# Designing a helical minibinder against FlgN

A binder for this site on FlgN from Proteiniborus ethanoligenes faces a mixed chemical problem. The target's helices present a long surface where hydrophobic side chains lie among charged and polar ones. Covering the hydrophobic groups is generally favorable, while taking water away from the polar ones has a cost unless they find new partners.

Target sequence: MAENTIYDMVSIIEEKLELLKHILDVKPKQKEAIEKEDIDAIESSLSTIQKQISAIDQLDSIYADKLKELKDRVGVESIEELDHTKFPNTIALRDRIKEIRSVLEAIKIIDDENIALMNDKFQETKKKLKNLRKGQKVVKGYSSDHDETMFINERN

Starting binder, 64 residues: GLRAALRLYRNADPDDPDEVLRAKALAMEAFIEWQEYPADQLLDSLYVSILGKRRKGRRKPPPD

Modelled complex:
């Protein structure tokens, strides 16, 4: 029955929503690991996220098959065409999809923050490396008024 | 890839600051490059929820 198919789709979407909420919860921990430059904690956070995404991909394959079956059975082209007075679980389905959008927006905000933070850490580390190597060069041919480090950084 | 960069960091000689800094920079760079893939996968998942199909031309995961 079409209503049973919609019920199954809601169950899949609810499971996906919980996986997405878990990904969202990992992001502040990833931010802390970046601040500390804790490479092992950063790797752990990525491994956790990769596992959740893999589980989501499996759910998406099942959901896609069910949505195709539903469209063919009922003769609609989209979820928006479903009559909720005939198919009451359509209400829950649409509401859960709205929640998925909201969680994805929250993930995007923190992702942008974490990428910017890691890029700042990356630039700091590159500068430390250049200063280490320039310090070795300066000791050999010492000149106190040379400003070479500044121009080298701009060219790279 | 990312796993290779993380191995280099773990195996860096802690008494060689050039090796440590270089390995750390490689790991940070790999993290930045890797982050675009999960965002694309999650956007595709939204498309599946709404349309039952993935986007055309979606990114594939970077090789390790």

Every structure and effect described here is a computed prediction, and none comes from a binding measurement. Each variant makes one substitution in the template, meaning the best design so far. The binder meets the target mainly through its long second helix, with further contacts from helix 1 and a trailing loop.

## 1. R54H

Binder R54, in the trailing loop, forms a salt bridge with target D57. Histidine is predicted to be tolerated here. Shorter and mostly uncharged, it makes no lasting contact, which suggests that the bridge contributes little. The starting design remains the template.

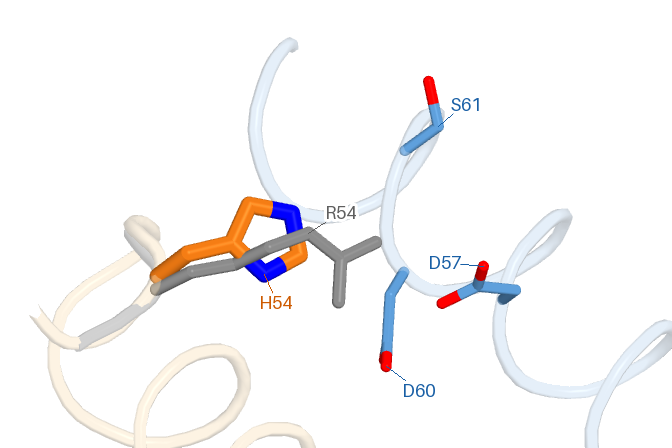
R54H near target D57, D60 and S61, with the old side chain gray, the new one orange and target residues blue. Throughout, dashed lines are the polar contacts of just the one model drawn; only those that persist from model to model count as bonds in the text.

## 2. I50L

Late in helix 2, I50 only grazes target L67, I79, I97 and R101. With leucine, predicted binding is about the same. This isomer rests against target I97, and binder R54 gains a hydrogen bond to target S61, but these adjustments seem too small to matter. I50 stays.

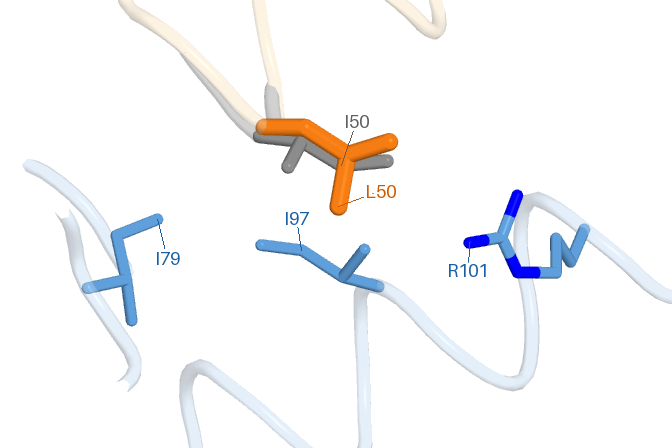
I50L with target I79, I97 and R101.

## 3. R54Q

Glutamine now replaces the loop arginine that pairs with target D57. The predicted effect is neutral, and the template is kept. Q54 finds no stable partner, so two replacements now lose the bridge without evident cost, perhaps because water competes well for these charges.

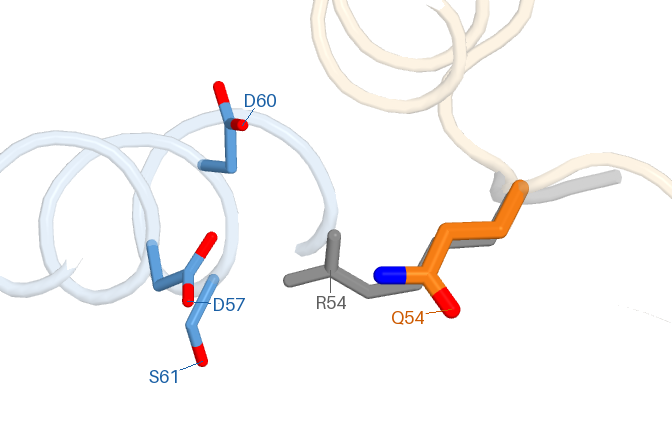
R54Q beside target D57, D60 and S61.

## 4. Q41I

In helix 2, Q41 lies against target I53 and hydrogen-bonds to target D57. Isoleucine is predicted to bind about as tightly and is not adopted. It keeps the I53 contact but cannot form the hydrogen bond. Binder R58 pairs with D57 instead, which may compensate.

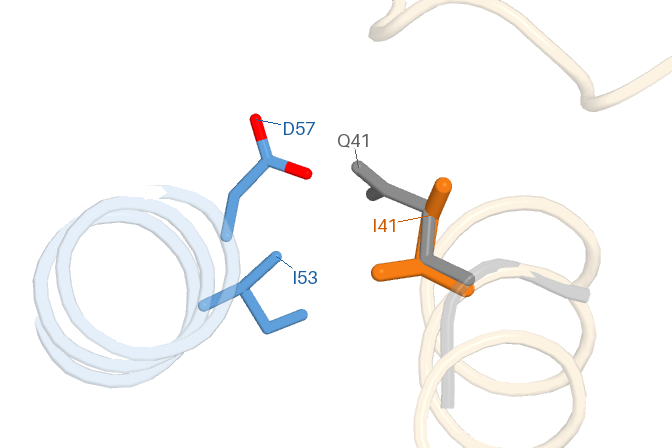
Q41I with target I53 and D57.

## 5. K24N

K24, in helix 2, forms a salt bridge with target E37 and touches target T125. Asparagine leaves predicted binding essentially unchanged. It merely brushes target I39 and T125, while binder Q35 gains a hydrogen bond to target D111 and binder W34 leaves target L46. This bridge also appears dispensable, but the template keeps lysine.

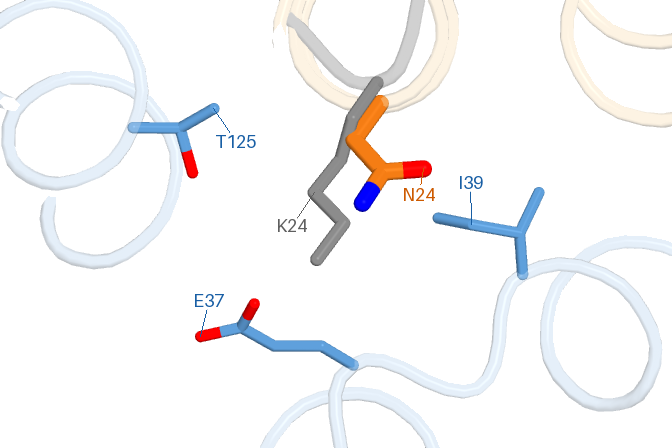
K24N near target E37, I39 and T125.

## 6. Q35M

Midway along helix 2, Q35 contacts target I115. The methionine variant is predicted to bind more tightly and becomes the template.

M35 reaches target I34, N114, I115 and M118. Methionine resembles glutamine in length and flexibility but has no amide needing hydrogen bonds, which probably suits this largely hydrophobic patch. Its neighbors adjust too: binder F31 shifts from target Q30 and I34 to I39 and E43, binder E36 meets target I115, and binder W34 loses target L46.

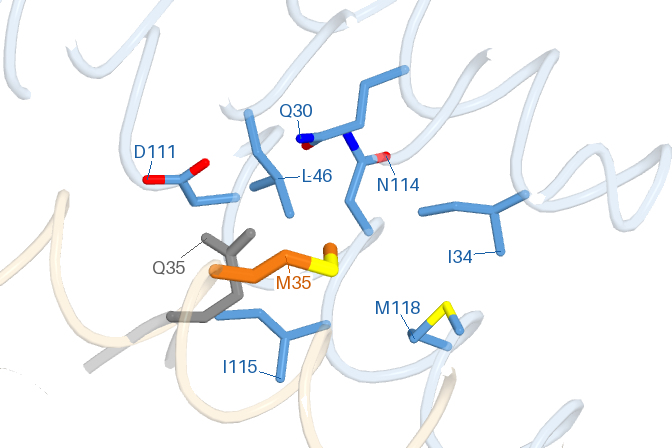
Q35M among target Q30, I34, L46, D111, N114, I115 and M118.

## 7. R22K

Early in helix 2, R22 sits close to another positive charge, target R133. Lysine is predicted neither to strengthen nor to weaken binding relative to the Q35M template. The like charges remain neighbors, so any repulsion presumably persists. The template stands.

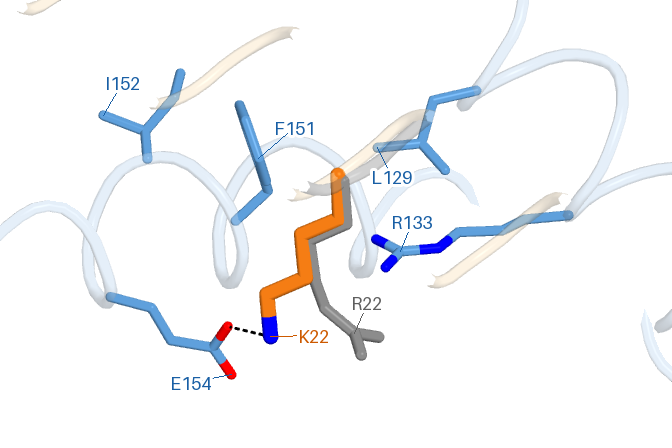
R22K near target L129 and R133.

## 8. R22A

Alanine removes the charge and most of the side chain that binder R22 places near target R133. The predicted effect is again neutral, and arginine stays. A22 scarcely reaches target L129 and R133. Since deleting the charge brings no benefit, the repulsion is probably weak.

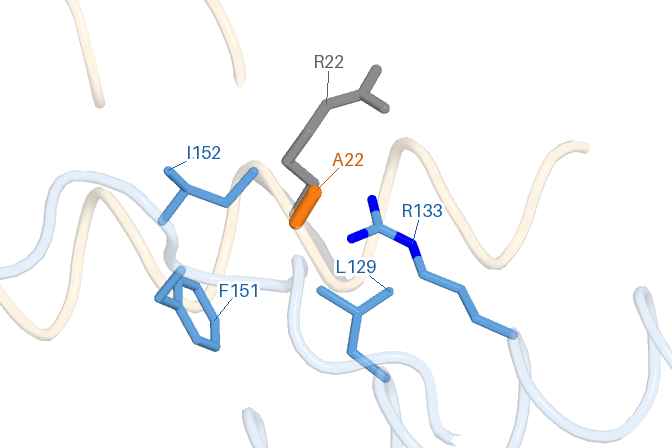
R22A facing target L129 and R133.

## 9. S45T

S45, in helix 2, hydrogen-bonds to target K16 and D60, with a backbone hydrogen bond to K16 as well. Threonine is predicted to be tolerated, without displacing the template. It preserves this network and adds contact with target I56, though the extra methyl group apparently buries too little to help.

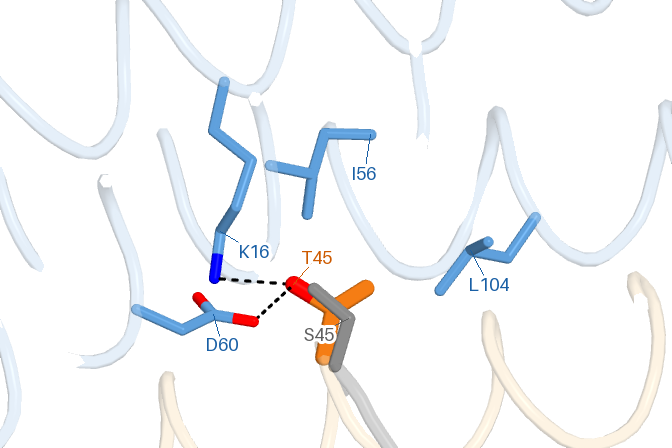
S45T with target K16, I56, D60 and L104.

## 10. D18N

Near the start of helix 2, D18 forms a salt bridge with target R133. Predicted binding holds steady with asparagine. The amide hydrogen-bonds to target R133 and Q136 and leans on L132, plausibly an even exchange for the charge pair. The template retains D18.

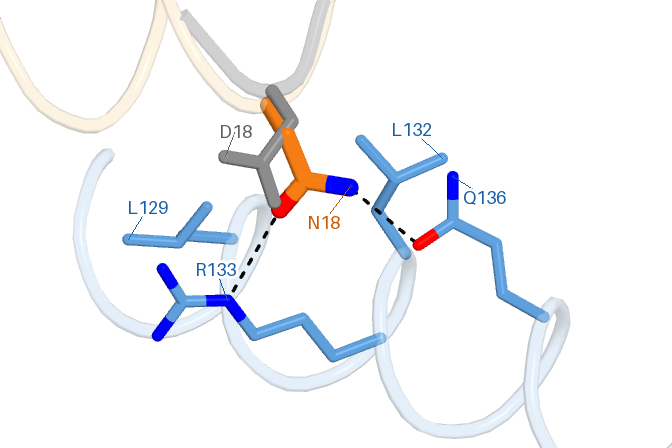
D18N beside target L129, L132, R133 and Q136.

## 11. M28L

M28, in helix 2, spans target E37, M118, K121, F122 and T125. Leucine makes no appreciable difference to predicted binding and is not carried forward. The shorter, branched side chain loses E37 and T125 but holds M118, K121 and F122, suggesting that these central contacts suffice.

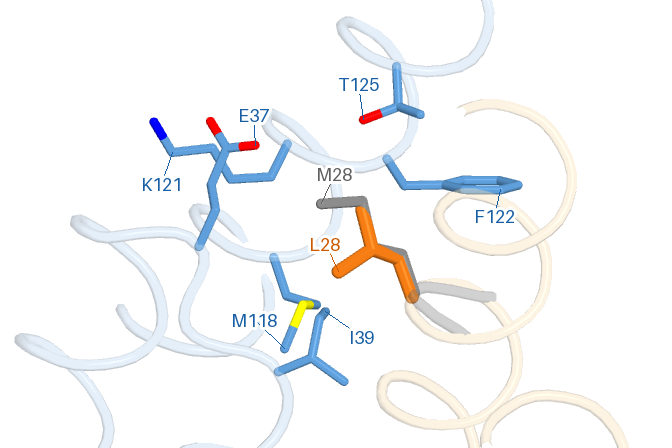
M28L among target E37, I39, M118, K121, F122 and T125.

## 12. R22L

Leucine puts a hydrophobic group where binder R22 approaches target R133. This variant is predicted to match the template, which stays. L22 settles against target L129 to no evident advantage. With lysine, alanine and leucine all equivalent to arginine, this position seems to have little influence.

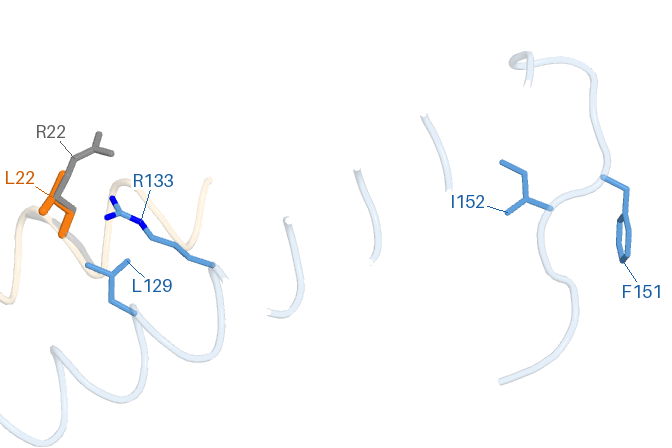
R22L alongside target L129 and R133.

## 13. P38Y

P38 lies within helix 2 and touches target I49 and I53. Tyrosine is predicted to strengthen binding, and the template becomes Q35M/P38Y.

The aromatic ring covers target L46, I49, Q50 and I53. Binder L42 trades target I107 for I23, binder M35 loses target I34, and binder Q41 loses a hydrogen bond to target Q50. Broader burial of the target helix is a likely reason for the gain. Removing proline, which cannot donate a backbone hydrogen bond, may also steady the binder's helix, and this substitution cannot separate the two effects.

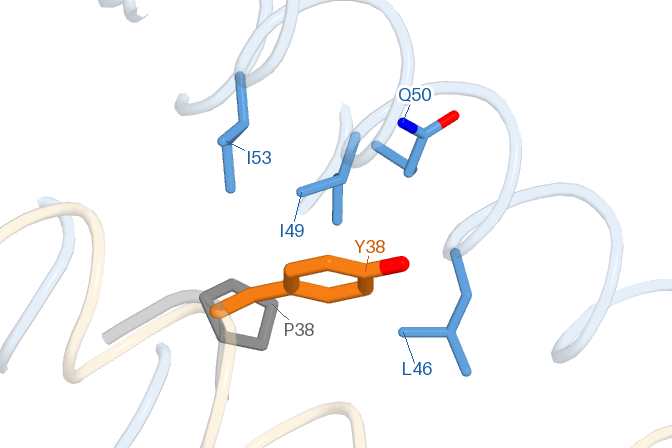
P38Y with target L46, I49, Q50 and I53.

## 14. S49L

Late in helix 2, S49 hydrogen-bonds to target K16 and has a backbone hydrogen bond with target Y63. Leucine is predicted to be tolerated, leaving Q35M/P38Y as the template. It keeps the backbone bond and nestles among target I13, Y63, I97 and I100, while binder R54 gains hydrogen bonds to target S61 and the D57 backbone. Losses may offset these gains: the K16 bond disappears, and binder L42 and L46 part from target I23 and R101, respectively.

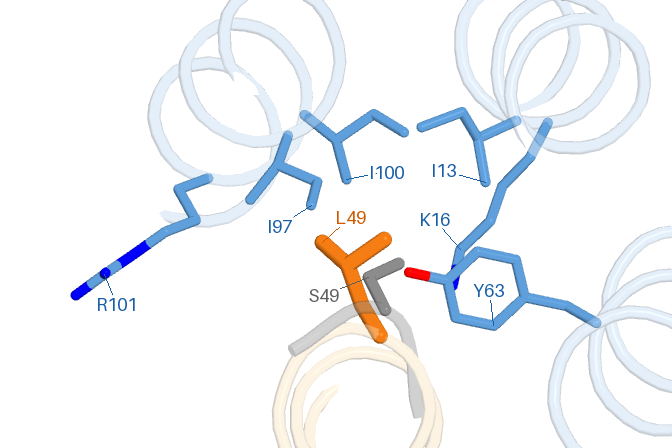
S49L among target I13, K16, Y63, I97, I100 and R101.

## 15. F31M

F31, in helix 2, contacts target I39, I42, E43, L46 and M118. The predicted effect of methionine is neutral, so F31 stays. Methionine reaches the same residues, implying that hydrophobic bulk matters more here than aromaticity. Nearby, binder M35 gains target L46, while binder A27 and M28 lose target I39 and T125, respectively.

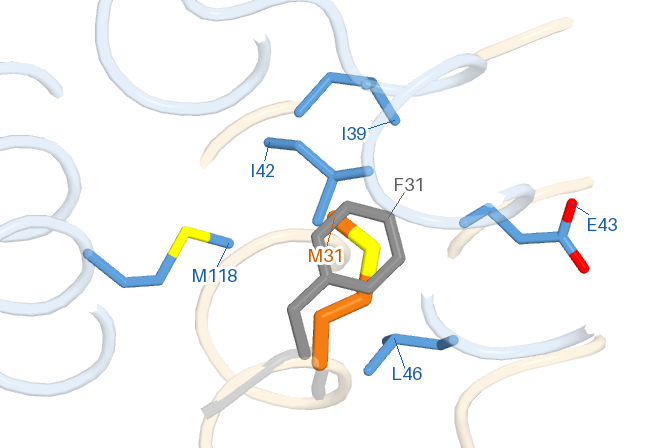
F31M with target I39, I42, E43, L46 and M118.

## 16. L46M

The binder's own L46, in helix 2, rests on target R101 and L104. The methionine variant is predicted to bind comparably and is set aside. Both contacts survive, and binder I50 now touches target R101. The two similarly sized nonpolar side chains seem to do the same job.

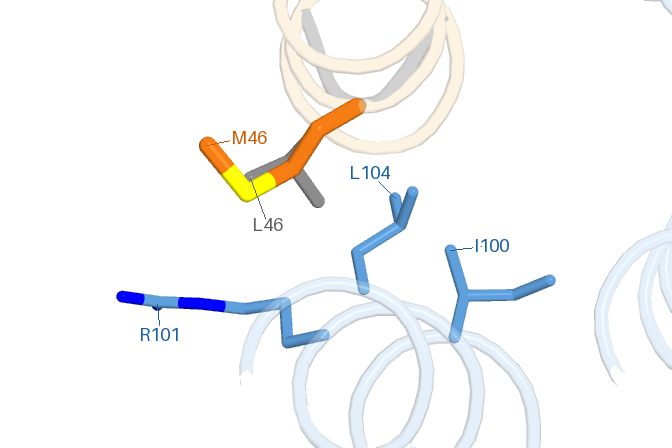
Binder L46M near target I100, R101 and L104.

## 17. P17E

At the beginning of helix 2, P17 touches target L132. Glutamate leaves predicted affinity about level, and proline is retained. E17 keeps that contact without forming a salt bridge. Proline is generally comfortable in a helix's first turn, so there may be little strain to relieve.

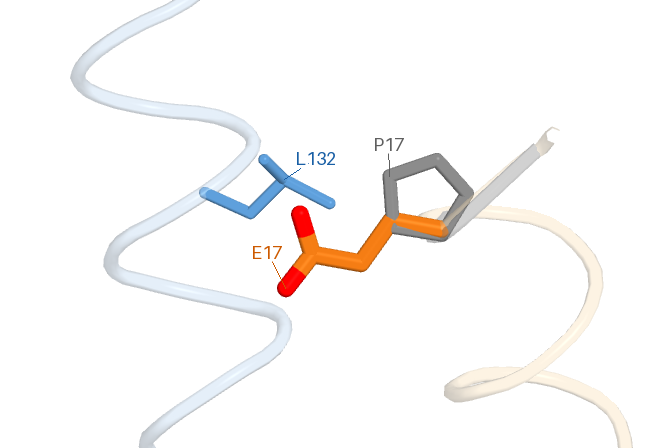
P17E beside target L132.

## 18. I32Y

I32, in helix 2, lies against target M118, N119 and F122. Tyrosine is predicted to be tolerated but is not taken up. It keeps N119 and exchanges M118 and F122 for target I115, while binder M35 regains target I34. The larger side chain appears to relocate the packing without improving it.

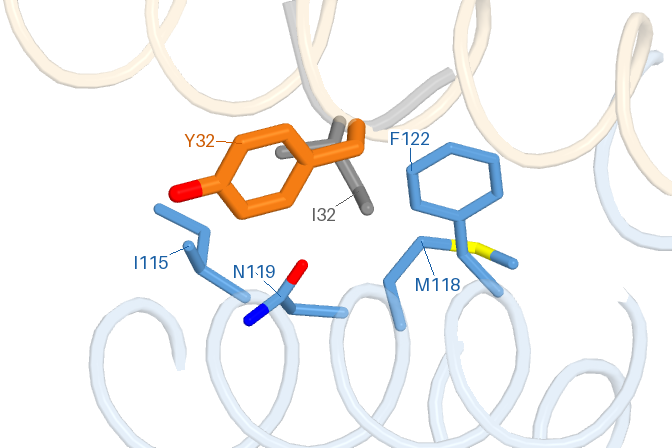
I32Y with target I115, M118, N119 and F122.

## 19. Y38F

Phenylalanine removes the hydroxyl from binder Y38, which covers target L46, I49, Q50 and I53. Predicted binding is much the same, and tyrosine stays. F38 covers the same residues, and binder R54 gains hydrogen bonds to target S61 and the D57 backbone. The earlier gain at this position therefore probably does not depend on the hydroxyl.

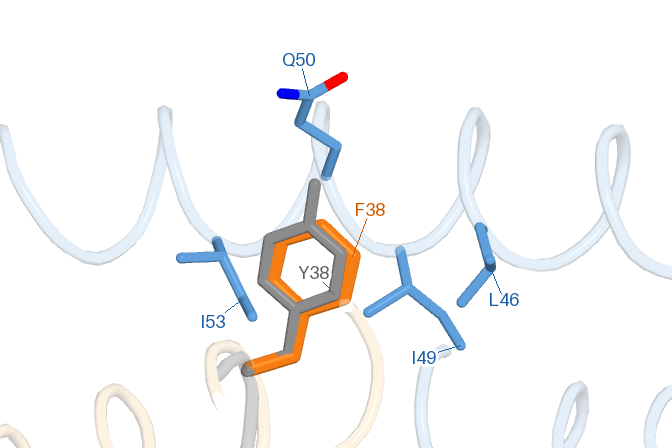
Y38F against target L46, I49, Q50 and I53.

## What this target asks of a binder

The best design is Q35M/P38Y. It is predicted to bind much more tightly than the starting design, and its interface is modelled with confidence.

Final sequence: GLRAALRLYRNADPDDPDEVLRAKALAMEAFIEWMEYYADQLLDSLYVSILGKRRKGRRKPPPD

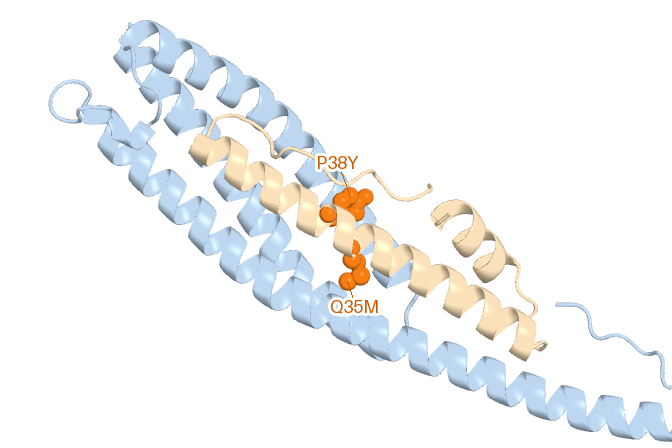
The final complex, with the target pale blue, the binder pale orange and the substituted side chains M35 and Y38 as orange spheres.

The predictions favor hydrophobic coverage along the middle of helix 2. Binder position 35 does better with flexible, nonpolar methionine against target I115 and M118, and position 38 with an aromatic ring across target L46, I49, Q50 and I53. Binder positions 28, 31, 32, 42 and 46 extend this surface, and those tested accept other bulky, largely nonpolar side chains.

Among the polar contacts, a small hydroxyl side chain at binder position 45 fits target K16 and D60, although its removal is untested, as are the salt bridges from binder R10 to target D40 and E43. The charges at binder positions 18, 22, 24 and 54 each appear replaceable.

No variant is predicted to be damaging, so the evidence on what to avoid is limited. The predictions argue against leaving glutamine at position 35 or proline at position 38, and against expecting a gain from every added contact, especially when another is given up to make it.